# Reading a Helical Minibinder Against a DUF1508 Domain-Containing Protein

The target is a DUF1508 domain-containing protein from Micrococcales.

Target sequence: MSTGARFQFVRIDPSDPVRMSSWIHHISRLTGIPADPAATPTHAVHLWHLVAGNHRVLARSASAFATVDEGWADVEAALEARDRLVARMARLESSRGYGWVLYDGSRAMMTSARWYTMERDRRESLRSTREALDVLAAAPRGGEELVADGGARA

Starting binder: DEEEEEMEALNAELRRLKEELLANYAEAMKSAELRAEAYELFFVLYETAGDLNAGEKKRFIEKAEAFLEAVRQ

In silico complex, binder last:
């Protein structure tokens, strides 16, 4: 159910290089684009998550942003592009892992929240993501509170 | 109740495993295969553990423990 879905910002500090590297690895595996160590951020970054009403993450931004404002601009772009987003299925050959990426042209906009062990769950997560985007695009955009990981307000 | 206690125990185990994985970080980074698996495990611990049900947590714990055994050898 996409009722109660929201965007939530997460901050990753460069003093937490394990968390930063694990996120970069996740995106790289889903998109098939090798990570560039020279492009690893040396400053805090912000990511957006699309979160369902039951607090489960449906999707994660495929990019990281220097500011929350830049992240919100990306959210608006994703909402505007929602009807033209094309899904590309991703799979881990060495284990049962099913994921997806939504593209606007050649640009990855967002990825599945995780690798699912069942193809059905990947399909349902994608369907739920598209439904949530439709609902959120139609909703009034008030000044709702953002929940940031690490206690910071976005 | 027993379900709430089980989930609390699983969450405690996940926290312990995160600490153990961090303590073995340098060894895990020595090969491309270990490094790739370590980053996948860390991604779960940092980003998705709160979304896992009890069965998913148990399966993750088994996977993480097997990884730690491999790293320590």
């Amino acid at each position: 159910m996409s009722t109660g879905a929201r965007f939530q910002f997460v901050r990753i500090d460069p003093s937490d290089p394990v968390r930063m590297s694990s996120w970069i690895h996740h995106i790289s595996r889903l998109t098939g684009i090798p990570a560039d160590p020279a492009a690893t951020p040396t400053h805090a970054v912000h990511l957006w998550h699309l979160v369902a009403g039951n607090h489960r993450v449906l999707a994660r931004s495929a990019s990281a942003f220097a500011t929350v404002d830049e992240g919100w601009a990306d959210v608006e772009a994703a909402l505007e592009a929602r009807d033209r987003l094309v899904a590309r299925m991703a799979r881990l050959e060495s284990s049962r892992g099913y994921g997806w990426v939504l593209y606007d042209g050649s640009r990855a906009m967002m990825t599945s929240a995780r690798w699912y062990t069942m193809e059905r769950d990947r399909r349902e997560s994608l369907r739920s993501t598209r439904e949530a985007l439709d609902v959120l695009a139609a909703a009034p955009r008030g000044g709702e509170e953002l929940v940031a990981d690490g206690g910071a307000r976005a | 109740d027993e379900e709430e206690e089980e989930m609390e125990a699983l969450n405690a185990e996940l926290r312990r495993l995160k600490e153990e994985l961090l303590a073995n970080y340098a060894e895990a980074m020595k090969s491309a295969e270990l490094r790739a698996e370590a980053y996948e495990l860390f991604f779960v611990l940092y980003e998705t553990a709160g979304d896992l049900n009890a069965g998913e947590k148990k399966r993750f714990i088994e996977k993480a423990e097997a990884f730690l055994e491999a790293v320590r050898q």

The structures and binding outcomes described here are all computed; none has been measured.

## Helix 2 and its partners in helices 1 and 3

Trial 1. The starting design is the first parent, the name used here for the running best. On its helix 2, Tyr39 lies against the target's Ser21, Ser22 and His25, while Glu47 forms salt bridges with the target's Arg19 and Arg60 and a backbone hydrogen bond to Arg60. On helix 3, Glu56 forms a salt bridge with the target's Arg114. What happens with Tyr39Ala + Glu47Tyr + Glu56Gln?

Result: the variant is inferior by the score, and the parent stays. Ala39 keeps only His25. Tyr47 rests on Arg19, Trp23 and Arg60, its side chain hydrogen-bonds to the backbone of Arg19, and the backbone bond to Arg60 survives. Gln56 hardly reaches Arg114, and the binder's Asp51 loses its hydrogen bond to the backbone of Val57. A likely reason is the loss of two negative charges facing arginines, though the shrunken Tyr39 may matter as much.

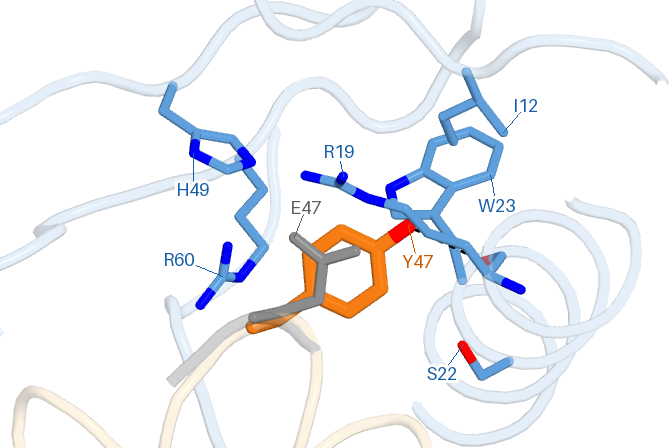
Close-up of Glu47Tyr, with the old side chain in gray, the new one in orange and target residues including Arg19, Trp23 and Arg60 in blue. Here and below, any dashes link polar atoms that lie close in one sampled model; some don't hold up in repeat predictions, and the text doesn't count them.

Trial 2. Also on helix 2, Ala36 only grazes the target's His25, and Thr48 lies against the target's Arg114. Does Ala36Ser + Thr48Val help or hurt?

Result: the variant scores above the parent and replaces it, so both mutations are carried forward. Ser36 now makes a hydrogen bond to His25 through its backbone, and Val48 still covers Arg114. Valine is about the size of threonine but less polar, which may suit this packing; the two mutations came together, so neither can be credited alone.

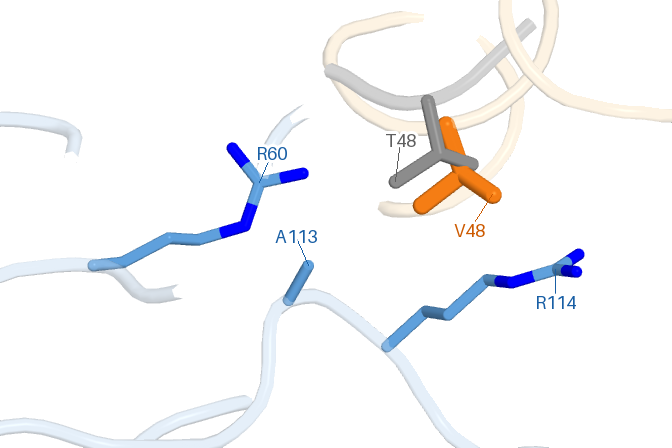
Close-up of Thr48Val beside the target's Arg60, Ala113 and Arg114.

Trial 3. Leu22, on helix 1, sits against the target's Val18, and Val48 covers Arg114. How does the parent compare with Leu22Lys + Val48Ile?

Result: the variant scores below the parent, which is kept. Lys22 has no lasting contact with the target, while Ile48 still lies on Arg114 and Ser36 gains a side-chain hydrogen bond to His25. The probable cost is at position 22, where a charged side chain replaces a greasy one next to a valine, but the pairing leaves this unproven.

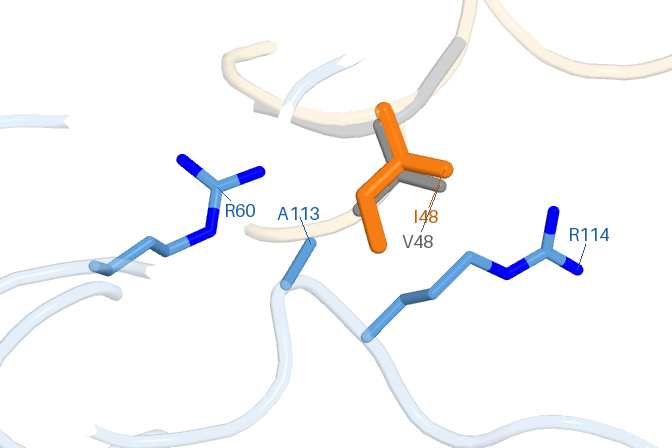
Close-up of Val48Ile beside the target's Arg60, Ala113 and Arg114.

## Around the target's Val18, His25 and Arg29

Trial 4. Ser36 holds His25 by its backbone, Phe42 on helix 2 lies against the target's Val18, and Glu56 pairs with Arg114. Can the interface absorb Ser36Lys + Phe42Asn + Glu56Gln?

Result: the variant is far inferior by the score, and the parent remains. The model does not place the mutant reliably, so its new contacts cannot be read. Swapping a large aromatic ring for a polar side chain at Val18 is one plausible cause, with the lost charge at position 56 another.

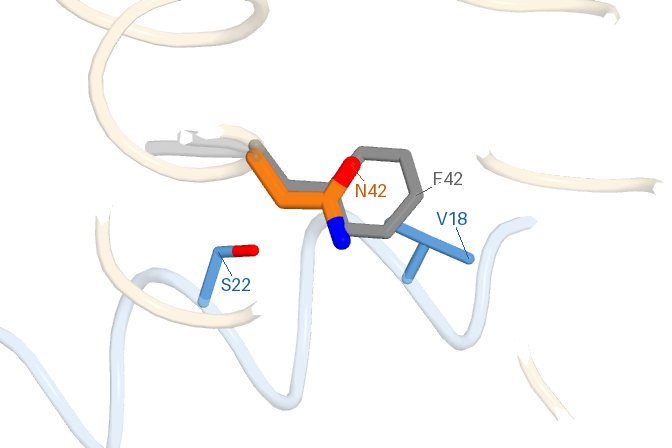
Close-up of Phe42Asn beside the target's Val18 and Ser22.

Trial 5. Leu22 still touches Val18, and Glu56 still pairs with Arg114. What does Leu22Asn + Glu56Asp do?

Result: the variant scores far below the parent, which stays in place. Asn22 makes only slight contact with Val18, whereas Asp56 keeps the salt bridge with Arg114. That points towards the polar asparagine as the larger problem, although the shorter acid is not cleared.

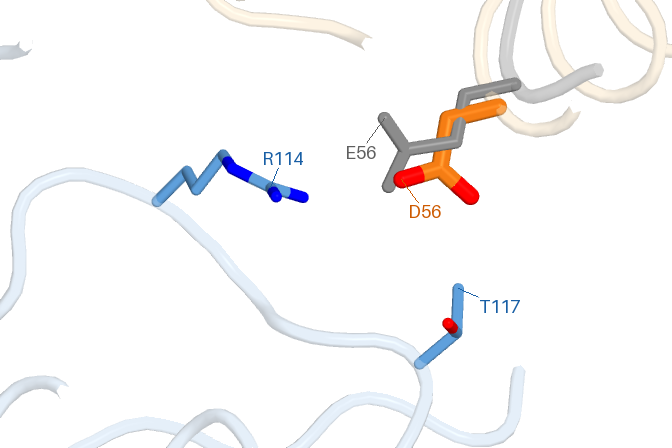
Close-up of Glu56Asp beside the target's Arg114 and Thr117.

Trial 6. Arg15 on helix 1 and Leu34 on helix 2 have no lasting contact with the target. Glu40, on helix 2, forms a salt bridge with the target's Arg29. Where does Arg15Ala + Leu34Ser + Glu40Asp land?

Result: the variant is superior by the score and becomes the new parent, carrying all three mutations forward. Asp40 keeps the salt bridge with Arg29 and adds a hydrogen bond to His25. This extra contact may explain the gain, but Ala15 and Ser34 still touch nothing on the target, and their share is unknown.

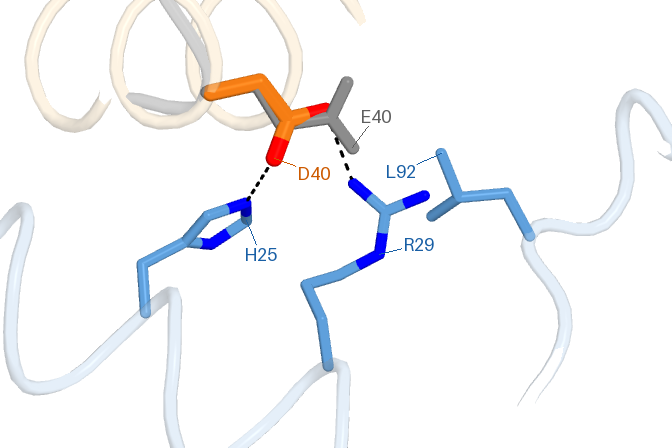
Close-up of Glu40Asp beside the target's His25, Arg29 and Leu92.

Trial 7. Tyr25 on helix 1 and Phe42 on helix 2 both lie against Val18. What follows from Tyr25Leu + Phe42Arg?

Result: the variant scores far below the parent, which is retained. No trustworthy placement emerges, so there are no new contacts to interpret. Two aromatic rings leave the Val18 site and a positive charge enters it, a poor match for a nonpolar side chain; the contribution of each mutation stays open.

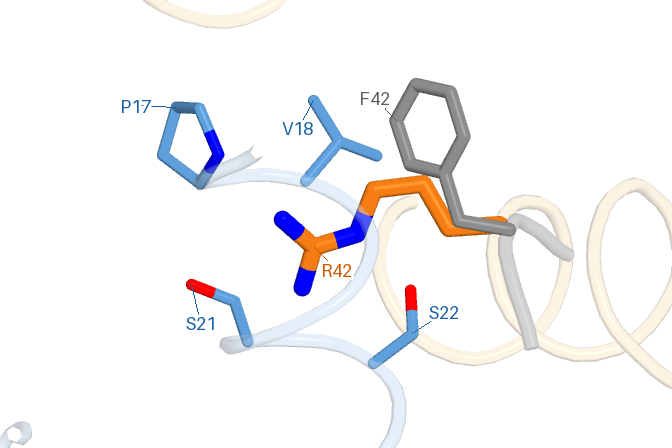
Close-up of Phe42Arg beside the target's Pro17, Val18, Ser21 and Ser22.

## From His25 to Arg60 along helix 2

Trial 8. Ser36 bonds to His25 through its backbone, and Glu47 bridges Arg19 and Arg60 while its backbone bonds to Arg60. Is Ser36Glu + Glu47Gln tolerated?

Result: the variant is far inferior by the score, so the parent stands. Glu36 keeps the backbone bond and also leans on His25. Gln47 hydrogen-bonds to Arg60 through both side chain and backbone, but both salt bridges are gone, and Tyr46 loses its hydrogen bond to the target's Asp16. Glutamine is close to glutamate in size but uncharged, so the missing charge is a reasonable suspect.

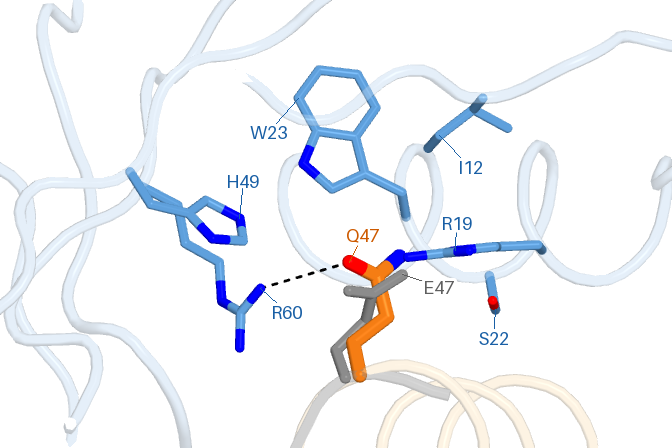
Close-up of Glu47Gln beside the target's Arg19, Trp23 and Arg60.

Trial 9. Beside Ser36 and Phe42, with their contacts to His25 and Val18, Phe43 on helix 2 rests on the target's Ser22, Trp23, His26 and Arg60. How does Ser36Gln + Phe42Ser + Phe43Gln fare?

Result: the variant scores far below the parent, which is kept. The predicted placement is too uncertain to show what the new residues touch. Losing two neighbouring aromatic side chains for polar ones probably strips away much of the nonpolar contact, though the trial cannot rank the three mutations.

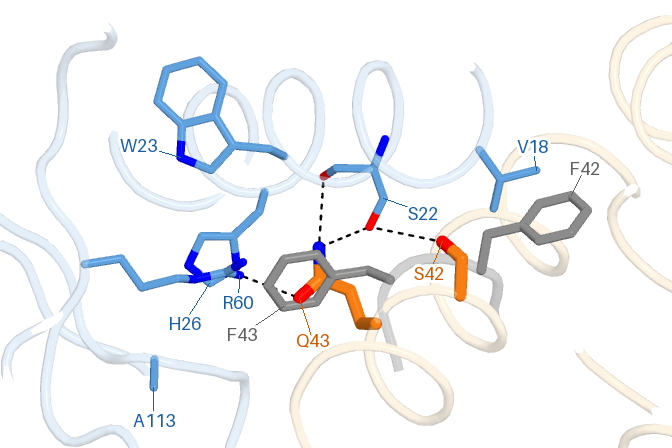
Close-up of Phe42Ser and Phe43Gln beside the target's Val18, Ser22, Trp23, His26 and Arg60.

## Positions facing away from the target

Trial 10. Asn24 on helix 1 and Arg35 on helix 2 make no lasting contact with the target. Does Asn24Asp + Arg35Lys change the score?

Result: the variant is level with the parent, which is not replaced. Asp24 and Lys35 also leave the target untouched, which fits the flat outcome.

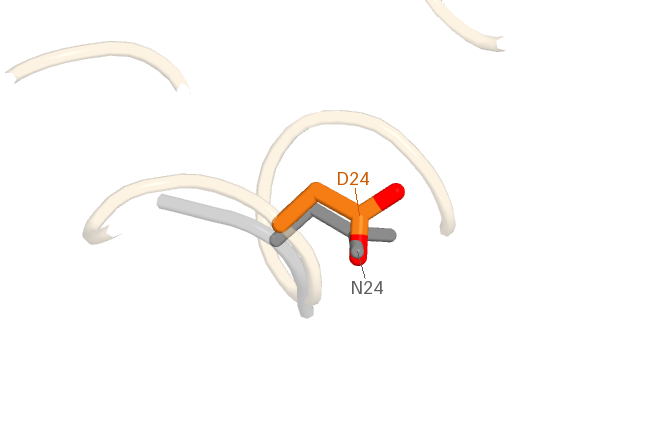
Close-up of Asn24Asp, with no target residue near enough to be drawn.

Trial 11. Asn11 on helix 1 and Ser31 in a loop are likewise clear of the target. What about Asn11Ser + Ser31Thr?

Result: the score barely moves, and the parent stays. Neither new residue meets the target, and both swaps exchange small or medium polar side chains, so little change at the interface would be expected.

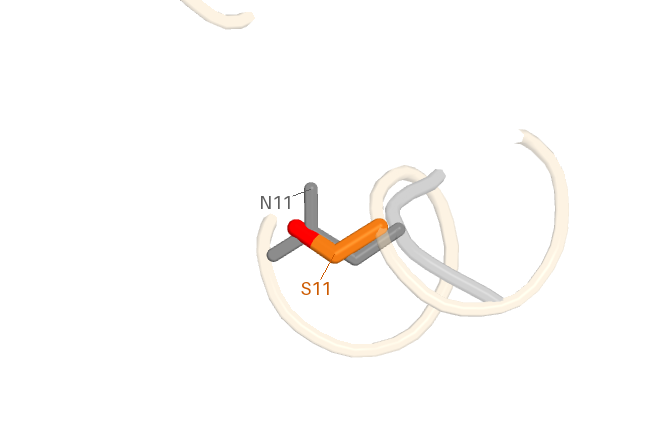
Close-up of Asn11Ser, with no target residue near enough to be drawn.

## Aromatic and acidic contacts of helices 1 and 2

Trial 12. Tyr25 and Phe42 cover Val18, while Leu52, in a loop, lightly brushes Arg114. What does Tyr25Leu + Phe42Ala + Leu52Glu bring?

Result: the variant is inferior by a wide margin, and the parent holds. Leu25 and Ala42 make only faint contact with Val18, Ala42 also grazing Ser22, and Glu52 reaches nothing. Asp51 loses both its packing on the target's Arg56 and its bond to the Val57 backbone. Smaller side chains probably leave Val18 poorly covered, but the loop mutation may contribute.

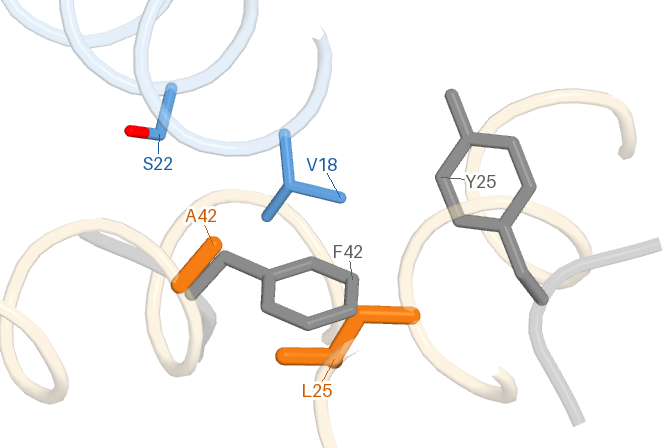
Close-up of Tyr25Leu and Phe42Ala beside the target's Val18 and Ser22.

Trial 13. Leu22 touches Val18, and Tyr39 covers Ser21, Ser22 and His25. Which way does Leu22Arg + Tyr39His move the score?

Result: the variant scores below the parent, which is retained. Arg22 forms a salt bridge with the target's Asp16 but gives up Val18, while His39 keeps all three of tyrosine's partners. The new charge pair apparently does not repay what is lost, whether that is the greasy contact at 22 or something subtler at 39.

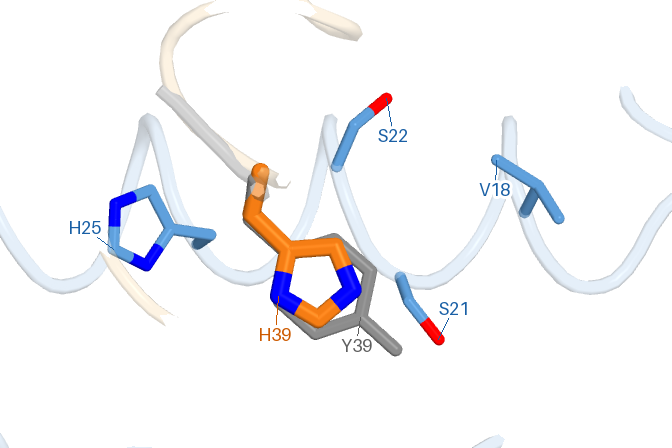
Close-up of Tyr39His beside the target's Ser21, Ser22 and His25.

Trial 14. Ser36 bonds to His25 by its backbone; Tyr46, on helix 2, hydrogen-bonds to Asp16 and lies on Val18 and Arg19. What becomes of the design with Ser36Ala + Tyr46Lys?

Result: the variant is far inferior by the score, leaving the parent in place. The mutant's position on the target is not predicted with confidence. Since the starting design already had alanine at 36, the loss of the aromatic ring at 46 is the likelier cause, though not an isolated one.

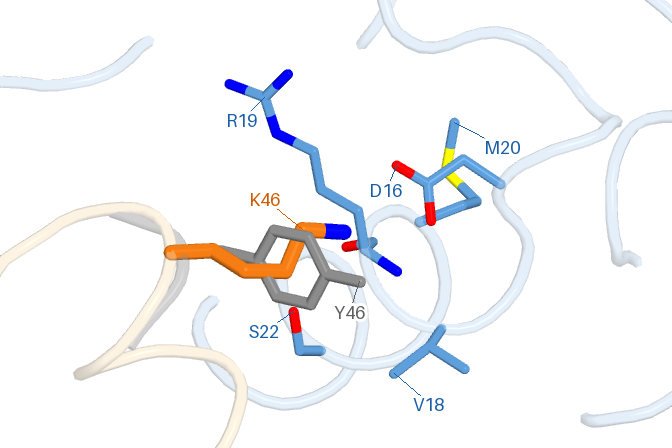
Close-up of Tyr46Lys, laid onto the earlier design's pose, beside the target's Asp16, Val18 and Arg19.

Trial 15. Tyr39 covers Ser21, Ser22 and His25, and Glu47 bridges Arg19 and Arg60. Can nonpolar side chains serve in both places, as in Tyr39Leu + Glu47Leu?

Result: the variant is inferior by the score, and the parent remains. Leu39 keeps Ser21 and His25 but not Ser22. Leu47 rests on Trp23 and retains the backbone bond to Arg60, without either salt bridge; Tyr46 again loses its bond to Asp16. An uncharged side chain cannot pair with the arginines, which may account for part of the drop.

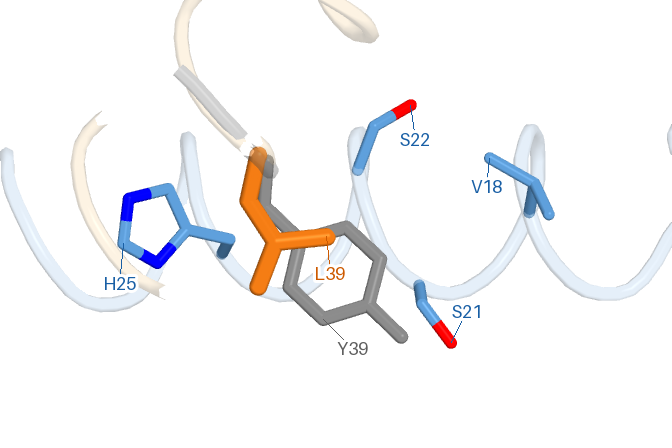
Close-up of Tyr39Leu beside the target's Ser21, Ser22 and His25.

Trial 16. The same two positions, together with Ser36 and its backbone bond to His25, change in Ser36Asp + Tyr39Trp + Glu47Lys. Does the interface hold?

Result: the variant scores far below the parent, which is kept. The model finds no dependable arrangement, so contacts are unavailable. Lysine at 47 would put a positive charge near two arginines, a likely source of repulsion, but the other two mutations could also play a part.

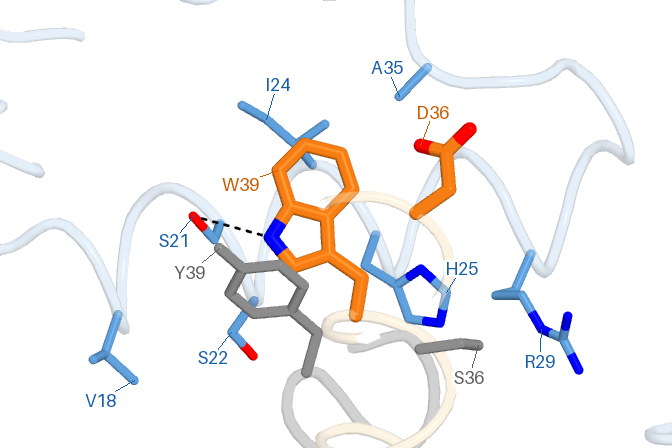
Close-up of Ser36Asp and Tyr39Trp beside the target's Ser21, Ser22, His25 and Arg29.

Trial 17. Tyr25 lies on Val18, Glu47 bridges Arg19 and Arg60, and Leu52 brushes Arg114. What is the effect of Tyr25Val + Glu47Gln + Leu52Asp?

Result: the variant is far inferior by the score, and the parent is unchanged. Its placement is again uncertain, hiding any new contacts. The design loses an aromatic ring at 25 and a negative charge at 47, either of which could weaken the predicted binding.

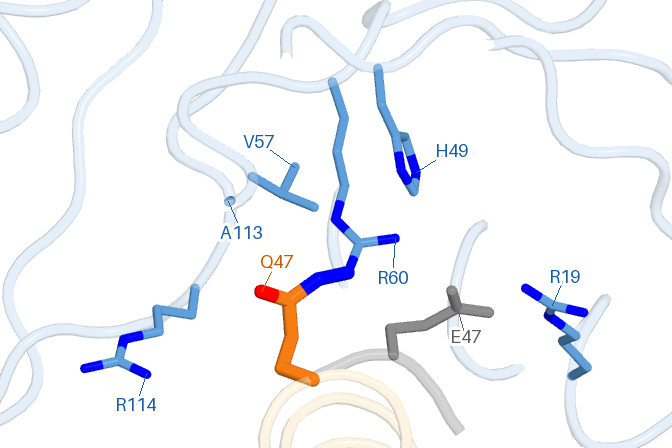
Close-up of Glu47Gln beside the target's Arg19, Arg60 and Arg114.

## The whole interface

The overall best is the design from trial 6. It differs from the start by Arg15Ala, Leu34Ser, Ala36Ser, Glu40Asp and Thr48Val, and scores above it.

Final binder: DEEEEEMEALNAELARLKEELLANYAEAMKSAESRSEAYDLFFVLYEVAGDLNAGEKKRFIEKAEAFLEAVRQ

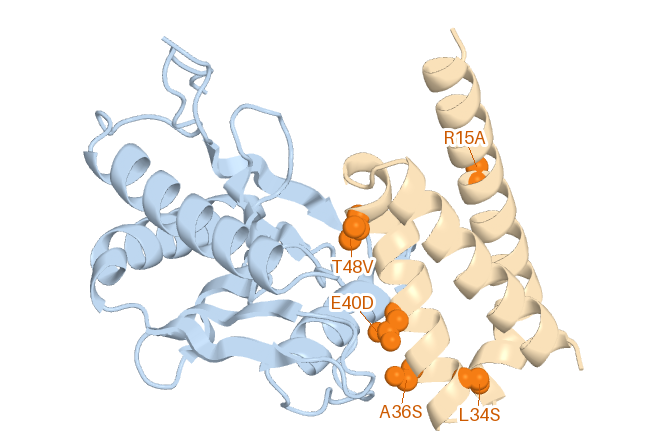
The whole final complex, target in pale blue and binder in pale orange, with side chains that differ from the start as orange spheres.

What does this target want from a binder? The predictions favor a nonpolar, largely aromatic cluster around the target's Val18: Leu22, Tyr25 and Phe42, with Tyr46 alongside. Polar, charged or smaller replacements there all appear in losing variants, always with other mutations. Phe43 extends the cluster towards Trp23, and its one replacement, glutamine, also lost in company.

Next to this cluster, the target's arginines call for acids. Glu47 faces Arg19 and Arg60, and tyrosine, glutamine, leucine and lysine there all came with lower scores. Asp40 serves Arg29 and His25. Glu56 serves Arg114; aspartate keeps that bridge, but its variant still scored far lower, perhaps because of its partner mutation.

Tyr39 is best left as tyrosine on present evidence, since alanine, histidine, leucine and tryptophan all featured in losing combinations. Ser36 and Val48 belong to a winning pair, with their separate value unresolved. Positions 11, 24, 31 and 35, which do not touch the target, accept mild swaps with little predicted effect. The main things to avoid are polar or charged groups against Val18, and neutral or positive ones facing Arg19 and Arg60.